The starting design is a helical minibinder of 63 residues, and the modelling finds no dependable way to seat it on its target, a bacterial HTH hxlR-type domain-containing protein. Every structure and every verdict on binding here comes from computation, not from experiment.

Target sequence: MDVRVSETTQSPTASPSPPDCTQNSDACAVIRSILARTTDKWSILIVKSLGRGPHRFSELRRAIDGISQRMLTLTLRNLERDGLVLRTVTPTTPPRVDYELTMLGESLWTLTEAFGQWALSNRPEIEAARARFDARLDANT

Starting design: SGLIRLLLALAARAAKGPNAQRILRPAMRKIARQARAATNPEQKRALREILRDLREIYRAGGQ

Folding the sequences together gives this model.
Amino acid sequence: MDVRVSETTQSPTASPSPPDCTQNSDACAVIRSILARTTDKWSILIVKSLGRGPHRFSELRRAIDGISQRMLTLTLRNLERDGLVLRTVTPTTPPRVDYELTMLGESLWTLTEAFGQWALSNRPEIEAARARFDARLDANT
Amino acid sequence: SGLIRLLLALAARAAKGPNAQRILRPAMRKIARQARAATNPEQKRALREILRDLREIYRAGGQ
């Protein structure tokens, strides 16, 4: 996940607008730095993707830039163990495997949406504070 | 789970801002609907606990 400044073009209307952390870089950078000290950043991105509906493994891997197959496998297993994701096997040839949020997983998605809205609302203040901090570091080097 | 606890902690920090009611109220309504719809008893209980925690955060943020 990239750490950069990015803006969604529009957020006032009821949105099909994406809750995409990469488009919301400074507020998402704060969230990502907290989550990067755990393995939970991939969990949040998986939950965001599944908030739009069930996905196959390959669809999730394409949706989440930079995730390895090993990390996706491990993270989905942890989400299933925590009751946040349901894995469904349909016995076709070859077998079809789909992942979707449980009701508890949907509540996690709801919380990530609310936090994203907070980050968007406070973006100018967060950007200003970050700029002042970076300027102090430069002045002290 | 640890993820939900982390996000609730972040919500508590956000509740200090003037946008707390606007942001938390829709989330609380949605989680209340999810808790009513859930059929798995363990998930239903977990959803009720999340909602209780959000209500406490919301009430405290009204200060």
């Amino acid at each position: 996940m990239d750490v950069r400044v990015s803006e969604t073009t529009q957020s006032p209307t009821a949105s099909p607008s994406p809750p995409d952390c990469t488009q919301n870089s400074d507020a998402c950078a704060v969230i990502r730095s907290i989550l990067a000290r755990t393995t939970d950043k991939w969990s949040i991105l998986i939950v965001k993707s599944l908030g739009r509906g069930p996905h196959r493994f390959s669809e999730l891997r394409r949706a989440i830039d930079g995730i390895s197959q090993r990390m996706l496998t491990l993270t989905l297993r942890n989400l299933e163990r925590d009751g946040l994701v349901l894995r469904t096997v349909t016995p076709t040839t070859p077998p079809r495997v789909d992942y979707e949020l449980t009701m508890l997983g949907e509540s996690l998605w709801t919380l990530t949406e609310a936090f994203g809205q907070w980050a968007l609302s406070n973006r100018p203040e967060i950007e200003a504070a970050r700029a002042r901090f970076d300027a102090r570091l430069d002045a002290n080097t | 789970s640890g993820l939900i606890r982390l996000l609730l902690a972040l919500a508590a920090r956000a509740a200090k801002g003037p946008n707390a009611q606007r942001i938390l109220r829709p989330a609380m309504r949605k989680i209340a609907r999810q808790a009513r719809a859930a059929t798995n008893p363990e998930q239903k209980r977990a959803l009720r606990e999340i909602l209780r925690d959000l209500r406490e955060i919301y009430r405290a943020g009204g200060q």

Each mutant is one substitution in the binder, made in the best design so far and compared with it.

Leu6Lys, in the binder's first helix, ranks far higher than the start. The binder now settles into a defined position, with Lys6 forming a salt bridge to target Asp40. Leucine has nothing to offer a carboxylate, so the new charge pair probably helps fix the helix in place. Lys6 is carried forward.

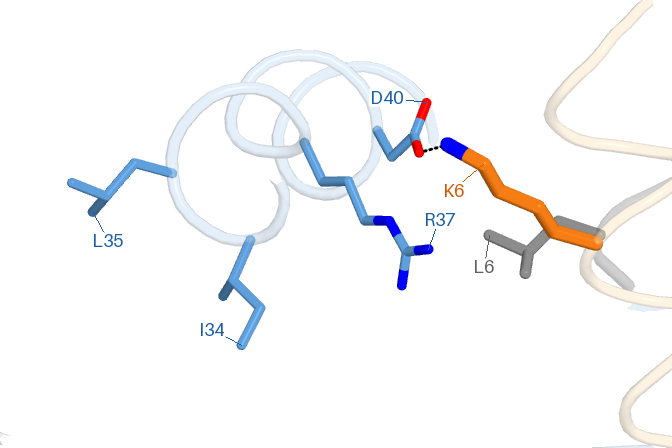
Leu6Lys, with the old side chain in gray, the new one in orange, and target Ile34, Leu35, Arg37 and Asp40 in blue. Each close-up shows one of several predicted models, with close polar atoms joined by dashes; the text counts only contacts that most of the models share.

Lys30Thr, in the second helix, is expected to hurt badly. Lys30 lies against target Thr110, and with threonine the binder can no longer be placed reliably. A short, beta-branched side chain may fail to reach that surface, and it is also less suited to a helix.

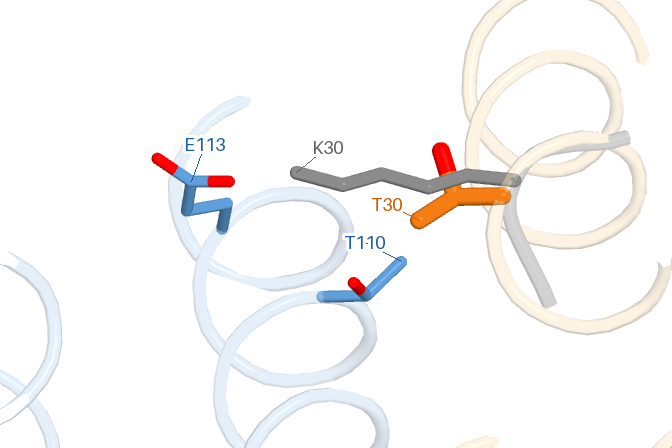
Lys30Thr laid onto the earlier design's pose, beside target Thr110 and Glu113.

Ile50Leu, in the third helix, leaves the ranking about level. Ile50 only grazes target Leu104, Ser107 and Leu111. Leucine does the same and also brushes Leu108, while binder Ile4 loses its packing with target Leu104. Such a light contact seems to tolerate either isomer, and the design keeps Ile50.

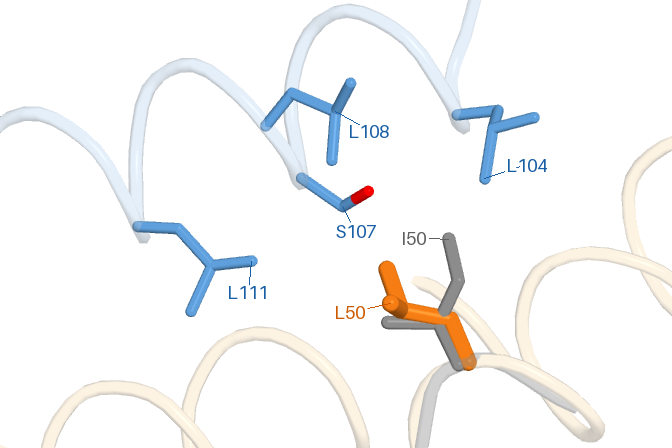
Ile50Leu near target Leu104, Ser107, Leu108 and Leu111, with the old binder laid onto the new pose.

Lys30Asn ranks far lower. In place of a complex with lysine resting on target Thr110, there is no convincing arrangement at all. Asparagine is polar but short and uncharged, which suggests, as threonine does, that polarity alone cannot replace lysine's reach, charge or preference for a helix.

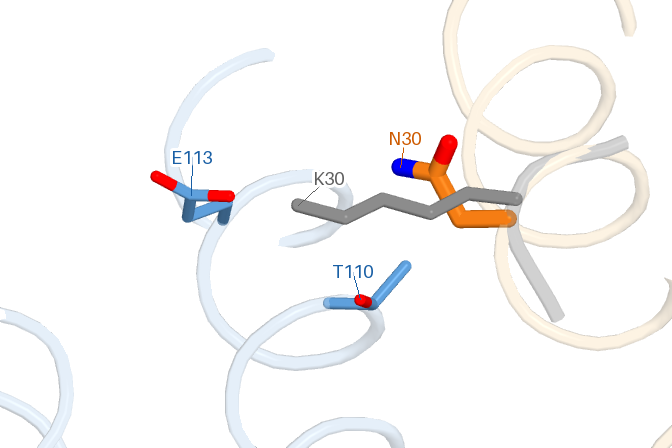
Lys30Asn superimposed on the earlier design's pose, with target Thr110 and Glu113.

With Leu8Tyr, in the first helix, the ranking falls a long way. Leu8 makes a hydrophobic contact with target Leu111, whereas the tyrosine mutant has no well-defined position on the target. A rigid ring tipped with a hydroxyl may be too bulky or too polar for this spot.

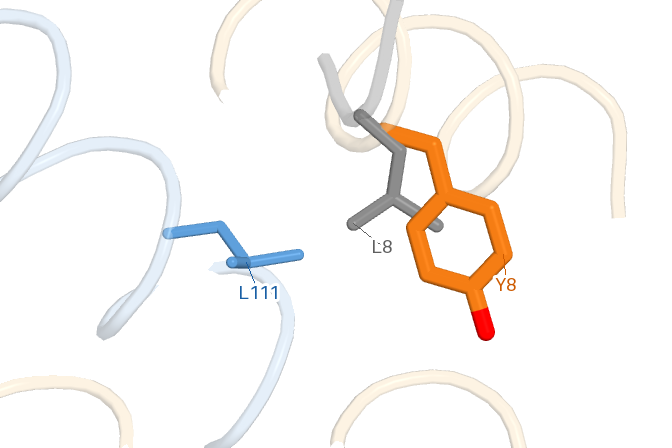
Leu8Tyr placed on the earlier design's pose, next to target Leu111.

Lys30Arg ranks lower, though by less than the threonine and asparagine mutants. Arginine sits against target Thr110 as lysine does, and the complex stays well defined. A long, positive side chain therefore appears to supply much of what this position needs. The contacts do not explain why lysine does better.

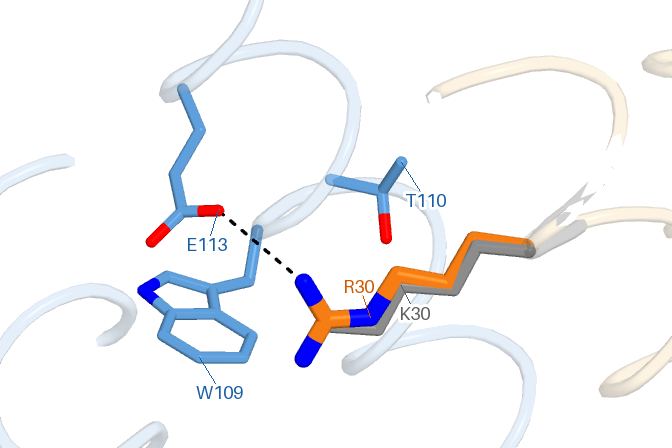
Lys30Arg with target Trp109, Thr110 and Glu113, the old binder laid onto the new pose.

Ala27Gln, in the second helix, is expected to hurt a great deal. Ala27 makes only glancing contact with target Thr110 and Ala114, yet glutamine leaves the binder's placement uncertain. The value of alanine may be its small size, which would let the binder and target helices approach closely.

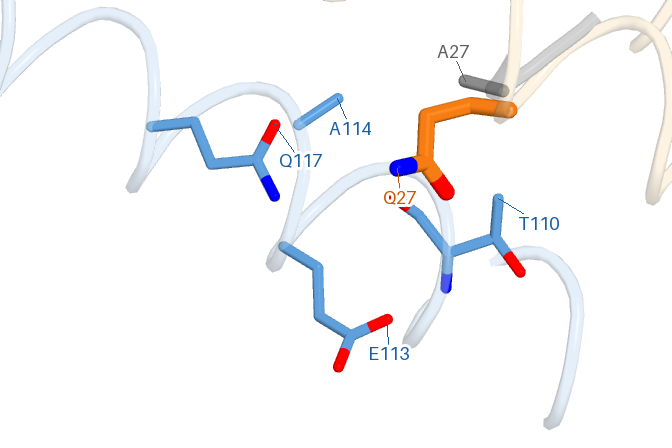
Ala27Gln overlaid on the earlier design's pose, near target Thr110, Glu113, Ala114 and Gln117.

Ile4Met, near the start of the first helix, is expected to help. Isoleucine touches target Leu104 and Leu108, while methionine packs against Leu108 alone, so added contacts are not the explanation. Its flexible, unbranched chain may fit the hydrophobic surface more comfortably or suit the helix better. Met4 joins Lys6 in the best design so far.

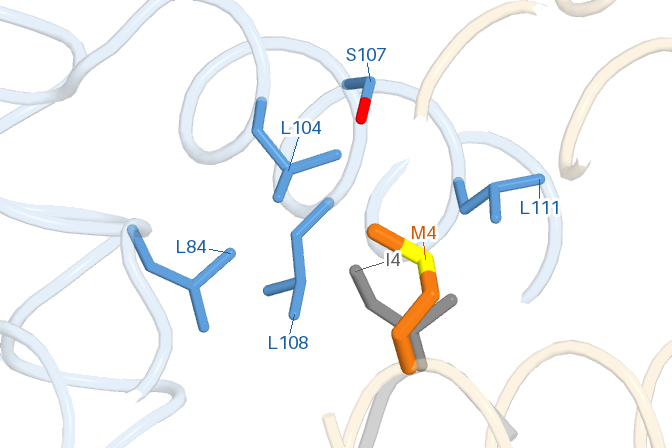
Ile4Met among target Leu84, Leu104, Ser107, Leu108 and Leu111.

Lys6Tyr drops far down the ranking. Lys6 pairs with target Asp40, although it also lies near the like charge of target Arg37. Tyrosine gives up both and leans on target Ile34. Elsewhere, binder Leu10 loses its own contact with Ile34, and binder Ala14 loses its backbone hydrogen bond to target Trp118. The salt bridge appears to be worth more than any relief from repulsion.

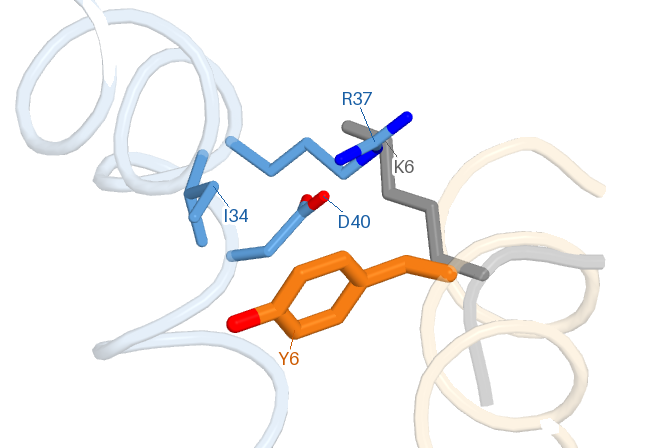
Lys6Tyr beside target Ile34, Arg37 and Asp40.

Gln34Arg, in the second helix, ranks much lower. Gln34 nestles against target Met103, Glu106 and Ser107 and hydrogen-bonds to Thr110. Arginine might seem a good partner for Glu106, but the mutant yields no trustworthy complex. The site probably favors a compact, neutral amide that can both donate and accept hydrogen bonds.

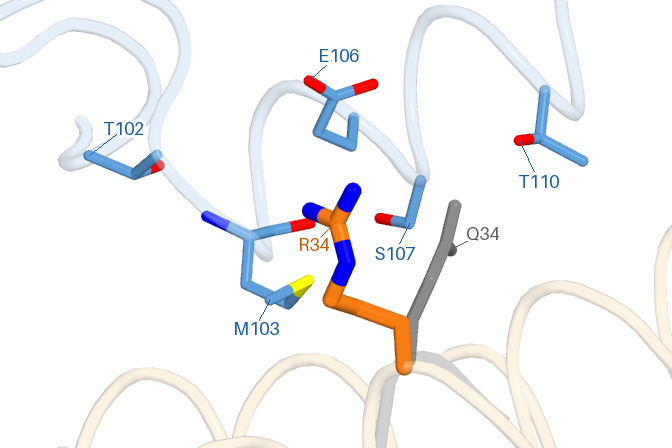
Gln34Arg laid onto the earlier design's pose, with target Thr102, Met103, Glu106, Ser107 and Thr110.

Leu8Ile makes little difference to the ranking. Unlike leucine, isoleucine holds no lasting contact with target Leu111 or anything else on the target. Binder Gln43 gains packing with target Thr102, and the backbone hydrogen bond from binder Ala14 to target Trp118 disappears. This position's contact with Leu111 thus looks dispensable, which points to poor fit as tyrosine's problem. Leu8 stays.

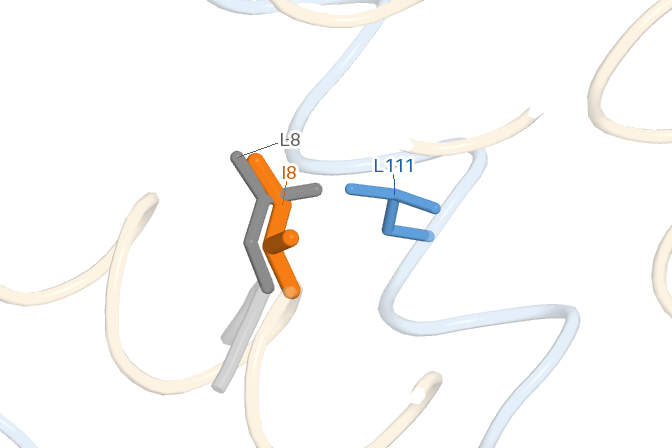
Leu8Ile and target Leu111.

Leu3Thr, in the first helix, is expected to hurt substantially. Leu3 spans target Asp40 and Leu108, but threonine reaches only Leu108. Binder Lys6 also loses its salt bridge with Asp40 and is no longer close to target Arg37. The larger hydrophobic side chain may hold this end of the helix where the charge pair can form.

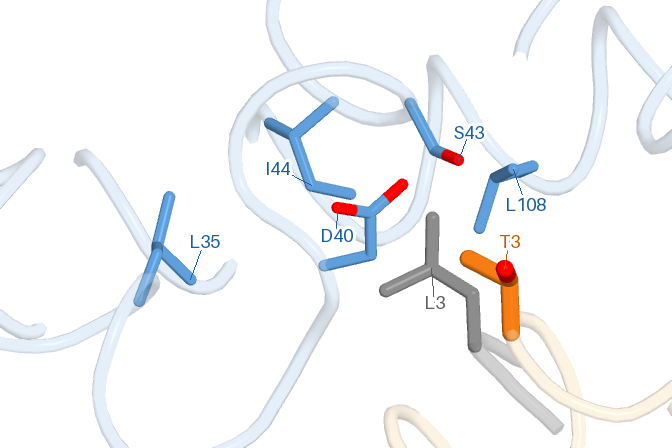
Leu3Thr among target Leu35, Asp40, Ser43, Ile44 and Leu108.

Ala46Trp, in the third helix, ranks far below the best design so far. The methyl group of Ala46 rests on target Leu104, and with tryptophan no clear binding position emerges. Although the surface is hydrophobic, a gap that alanine already bridges probably has no room for an indole ring.

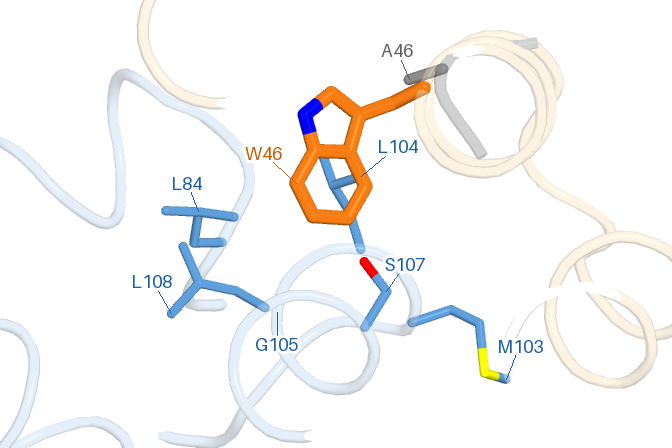
Ala46Trp placed on the earlier design's pose, near target Leu84, Met103, Leu104, Gly105, Ser107 and Leu108.

Lys6Arg is expected to hurt severely. The charge is unchanged, but the binder shifts on the target, the salt bridge to target Asp40 is gone, and arginine finds no consistent partner. Taken with leucine and tyrosine, this suggests that the site needs lysine's shape as well as its charge. A broad guanidinium group may be harder to accommodate beside target Arg37.

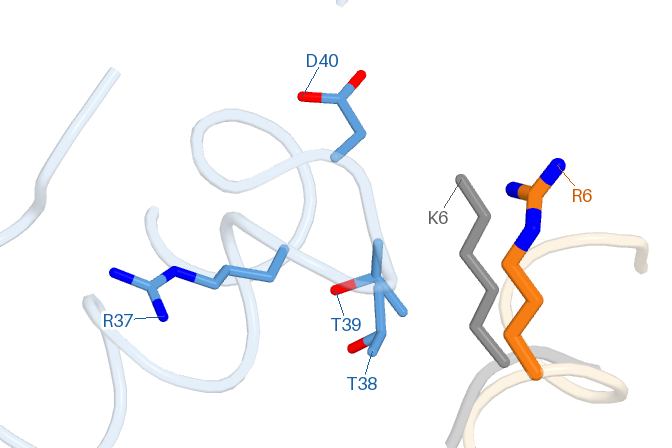
Lys6Arg with target Arg37, Thr38, Thr39 and Asp40.

Ala14Gly, late in the first helix, ranks far lower. Ala14 touches target Trp118 and hydrogen-bonds to it through the backbone, whereas the glycine mutant cannot be positioned with any certainty. Removing the methyl group probably costs both hydrophobic contact and helix stability.

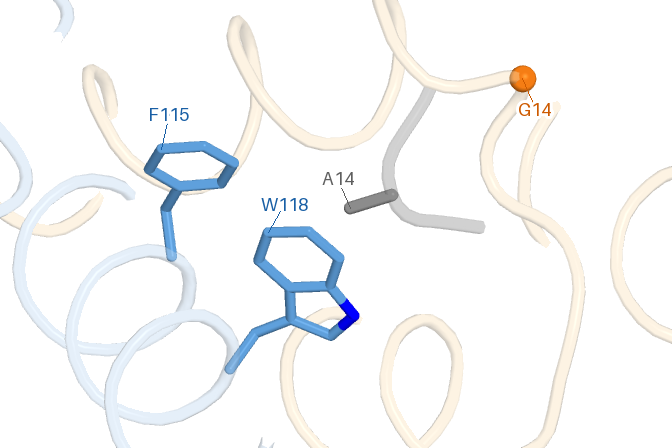
Ala14Gly superimposed on the earlier design's pose, beside target Phe115 and Trp118.

For Gln43Met, in the third helix, the ranking is much lower. Gln43 hydrogen-bonds to target Thr102 and to the backbone of target Gly83, Met103 and Leu104. With methionine, the modelled complex becomes unreliable. The two side chains are similar in size, so the likely cause is the loss of the amide and its hydrogen bonds.

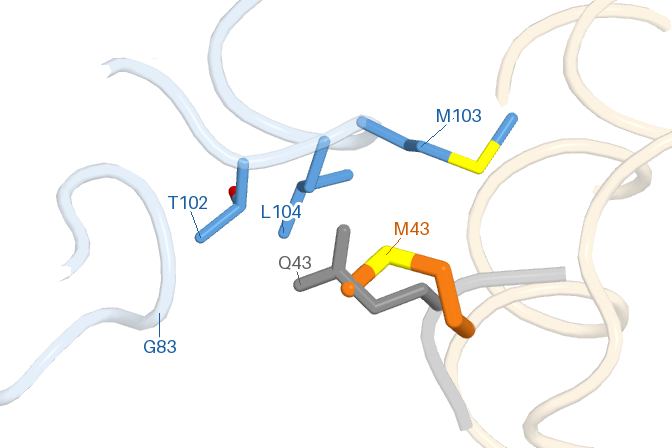
Gln43Met near target Gly83, Thr102, Met103 and Leu104.

Ala14Arg is expected to hurt greatly. Where alanine meets target Trp118, arginine leaves the binder without a settled orientation. A long, charged side chain may be a poor match for the space beside that ring and target Phe115.

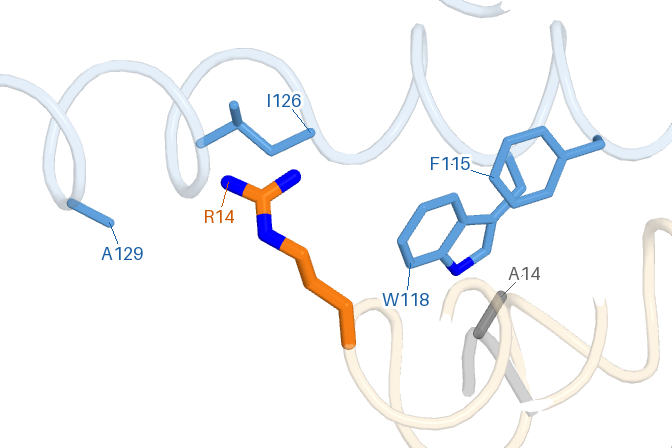
Ala14Arg overlaid on the earlier design's pose, with target Phe115, Trp118, Ile126 and Ala129.

Ala14Val ranks far higher. Valine gives up the backbone hydrogen bond to target Trp118 but packs against both that ring and target Phe115. Along the same helix, binder Leu3 gains contact with target Ile34, binder Leu7 with target Thr112, and binder Arg13 with target Asp26, while binder Leu10 leaves Ile34. A compact hydrophobic group seems to fill space that glycine and alanine leave open, without arginine's length or charge. Val14 is carried forward with Met4 and Lys6.

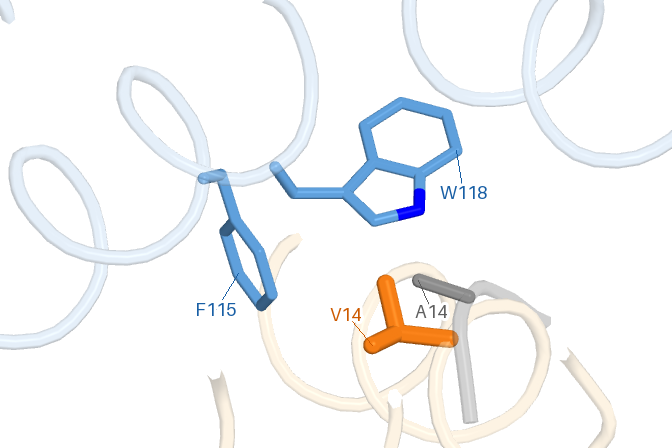
Ala14Val beside target Phe115 and Trp118.

Gly17Thr, in the loop after the first helix, is expected to hurt. Glycine has no persistent contact with the target, while threonine both touches and hydrogen-bonds to target Trp118. However, target Ile34 trades binder Leu3 for Leu10, and binder Gln34 loses its hydrogen bond to the backbone of target Ser107. The loop may need glycine's backbone freedom for the helices to sit well, so that a local gain disturbs the wider interface. Gly17 stays.

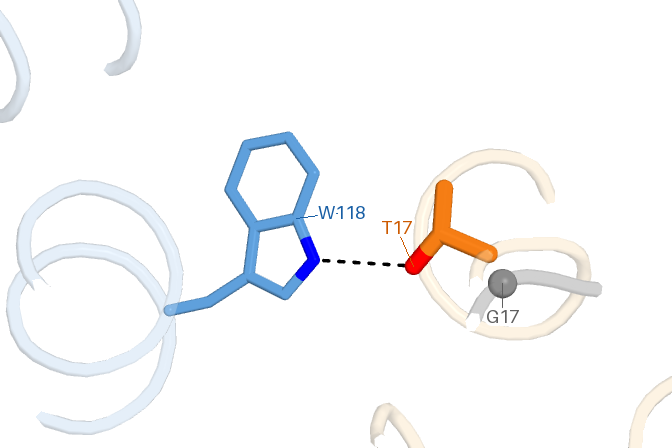
Gly17Thr and target Trp118.

The best design overall is Ile4Met + Leu6Lys + Ala14Val, which ranks far higher than the start and has a confidently predicted interface.

Its sequence is: SGLMRKLLALAARVAKGPNAQRILRPAMRKIARQARAATNPEQKRALREILRDLREIYRAGGQ

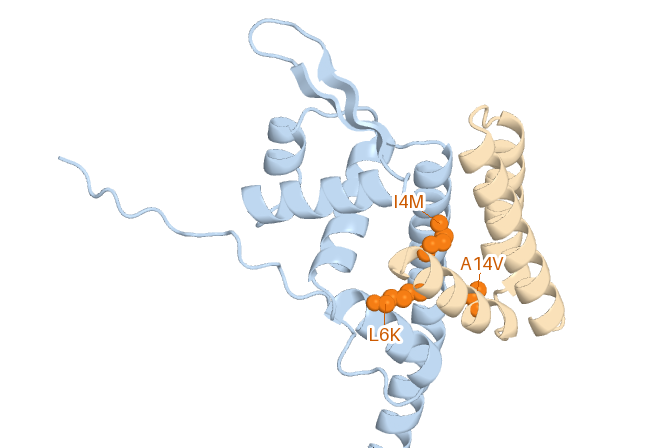
The whole final complex, with the target in pale blue, the binder in pale orange, and the Ile4Met + Leu6Lys + Ala14Val side chains as orange spheres.

The predictions favor a binder whose first helix lays hydrophobic side chains along target Leu108, Leu111, Phe115 and Trp118 and the neighboring surface around Val30, Ile31 and Ile34. Binder Leu3, Met4, Leu7, Leu10, Ala11 and Val14 form that face. Among the residues tried, leucine is preferred at position 3, flexible methionine at 4 and compact valine at 14. Binder Ile23, Ile31, Leu47 and Leu54 extend the packing from the other helices, though no mutant tests them.

Around this face, the predictions favor closely matched polar groups on the binder: lysine at 6 for target Asp40, glutamine at 34 for target Ser107 and Thr110, and glutamine at 43 for target Thr102 and the nearby backbone. Binder position 30 does best with long, positive lysine against target Thr110, and positions 17, 27 and 46 are best left small. Positions 8 and 50 accept either leucine or isoleucine.

The changes expected to hurt are adding bulk where alanine already reaches the target, shortening binder position 3 or 30, replacing the hydrogen-bonding glutamines, and putting tyrosine at 6 or 8 or glycine or arginine at 14. On this target, neither keeping a charge, as arginine does at 6, nor adding a contact, as threonine does at 17, is enough to preserve predicted binding.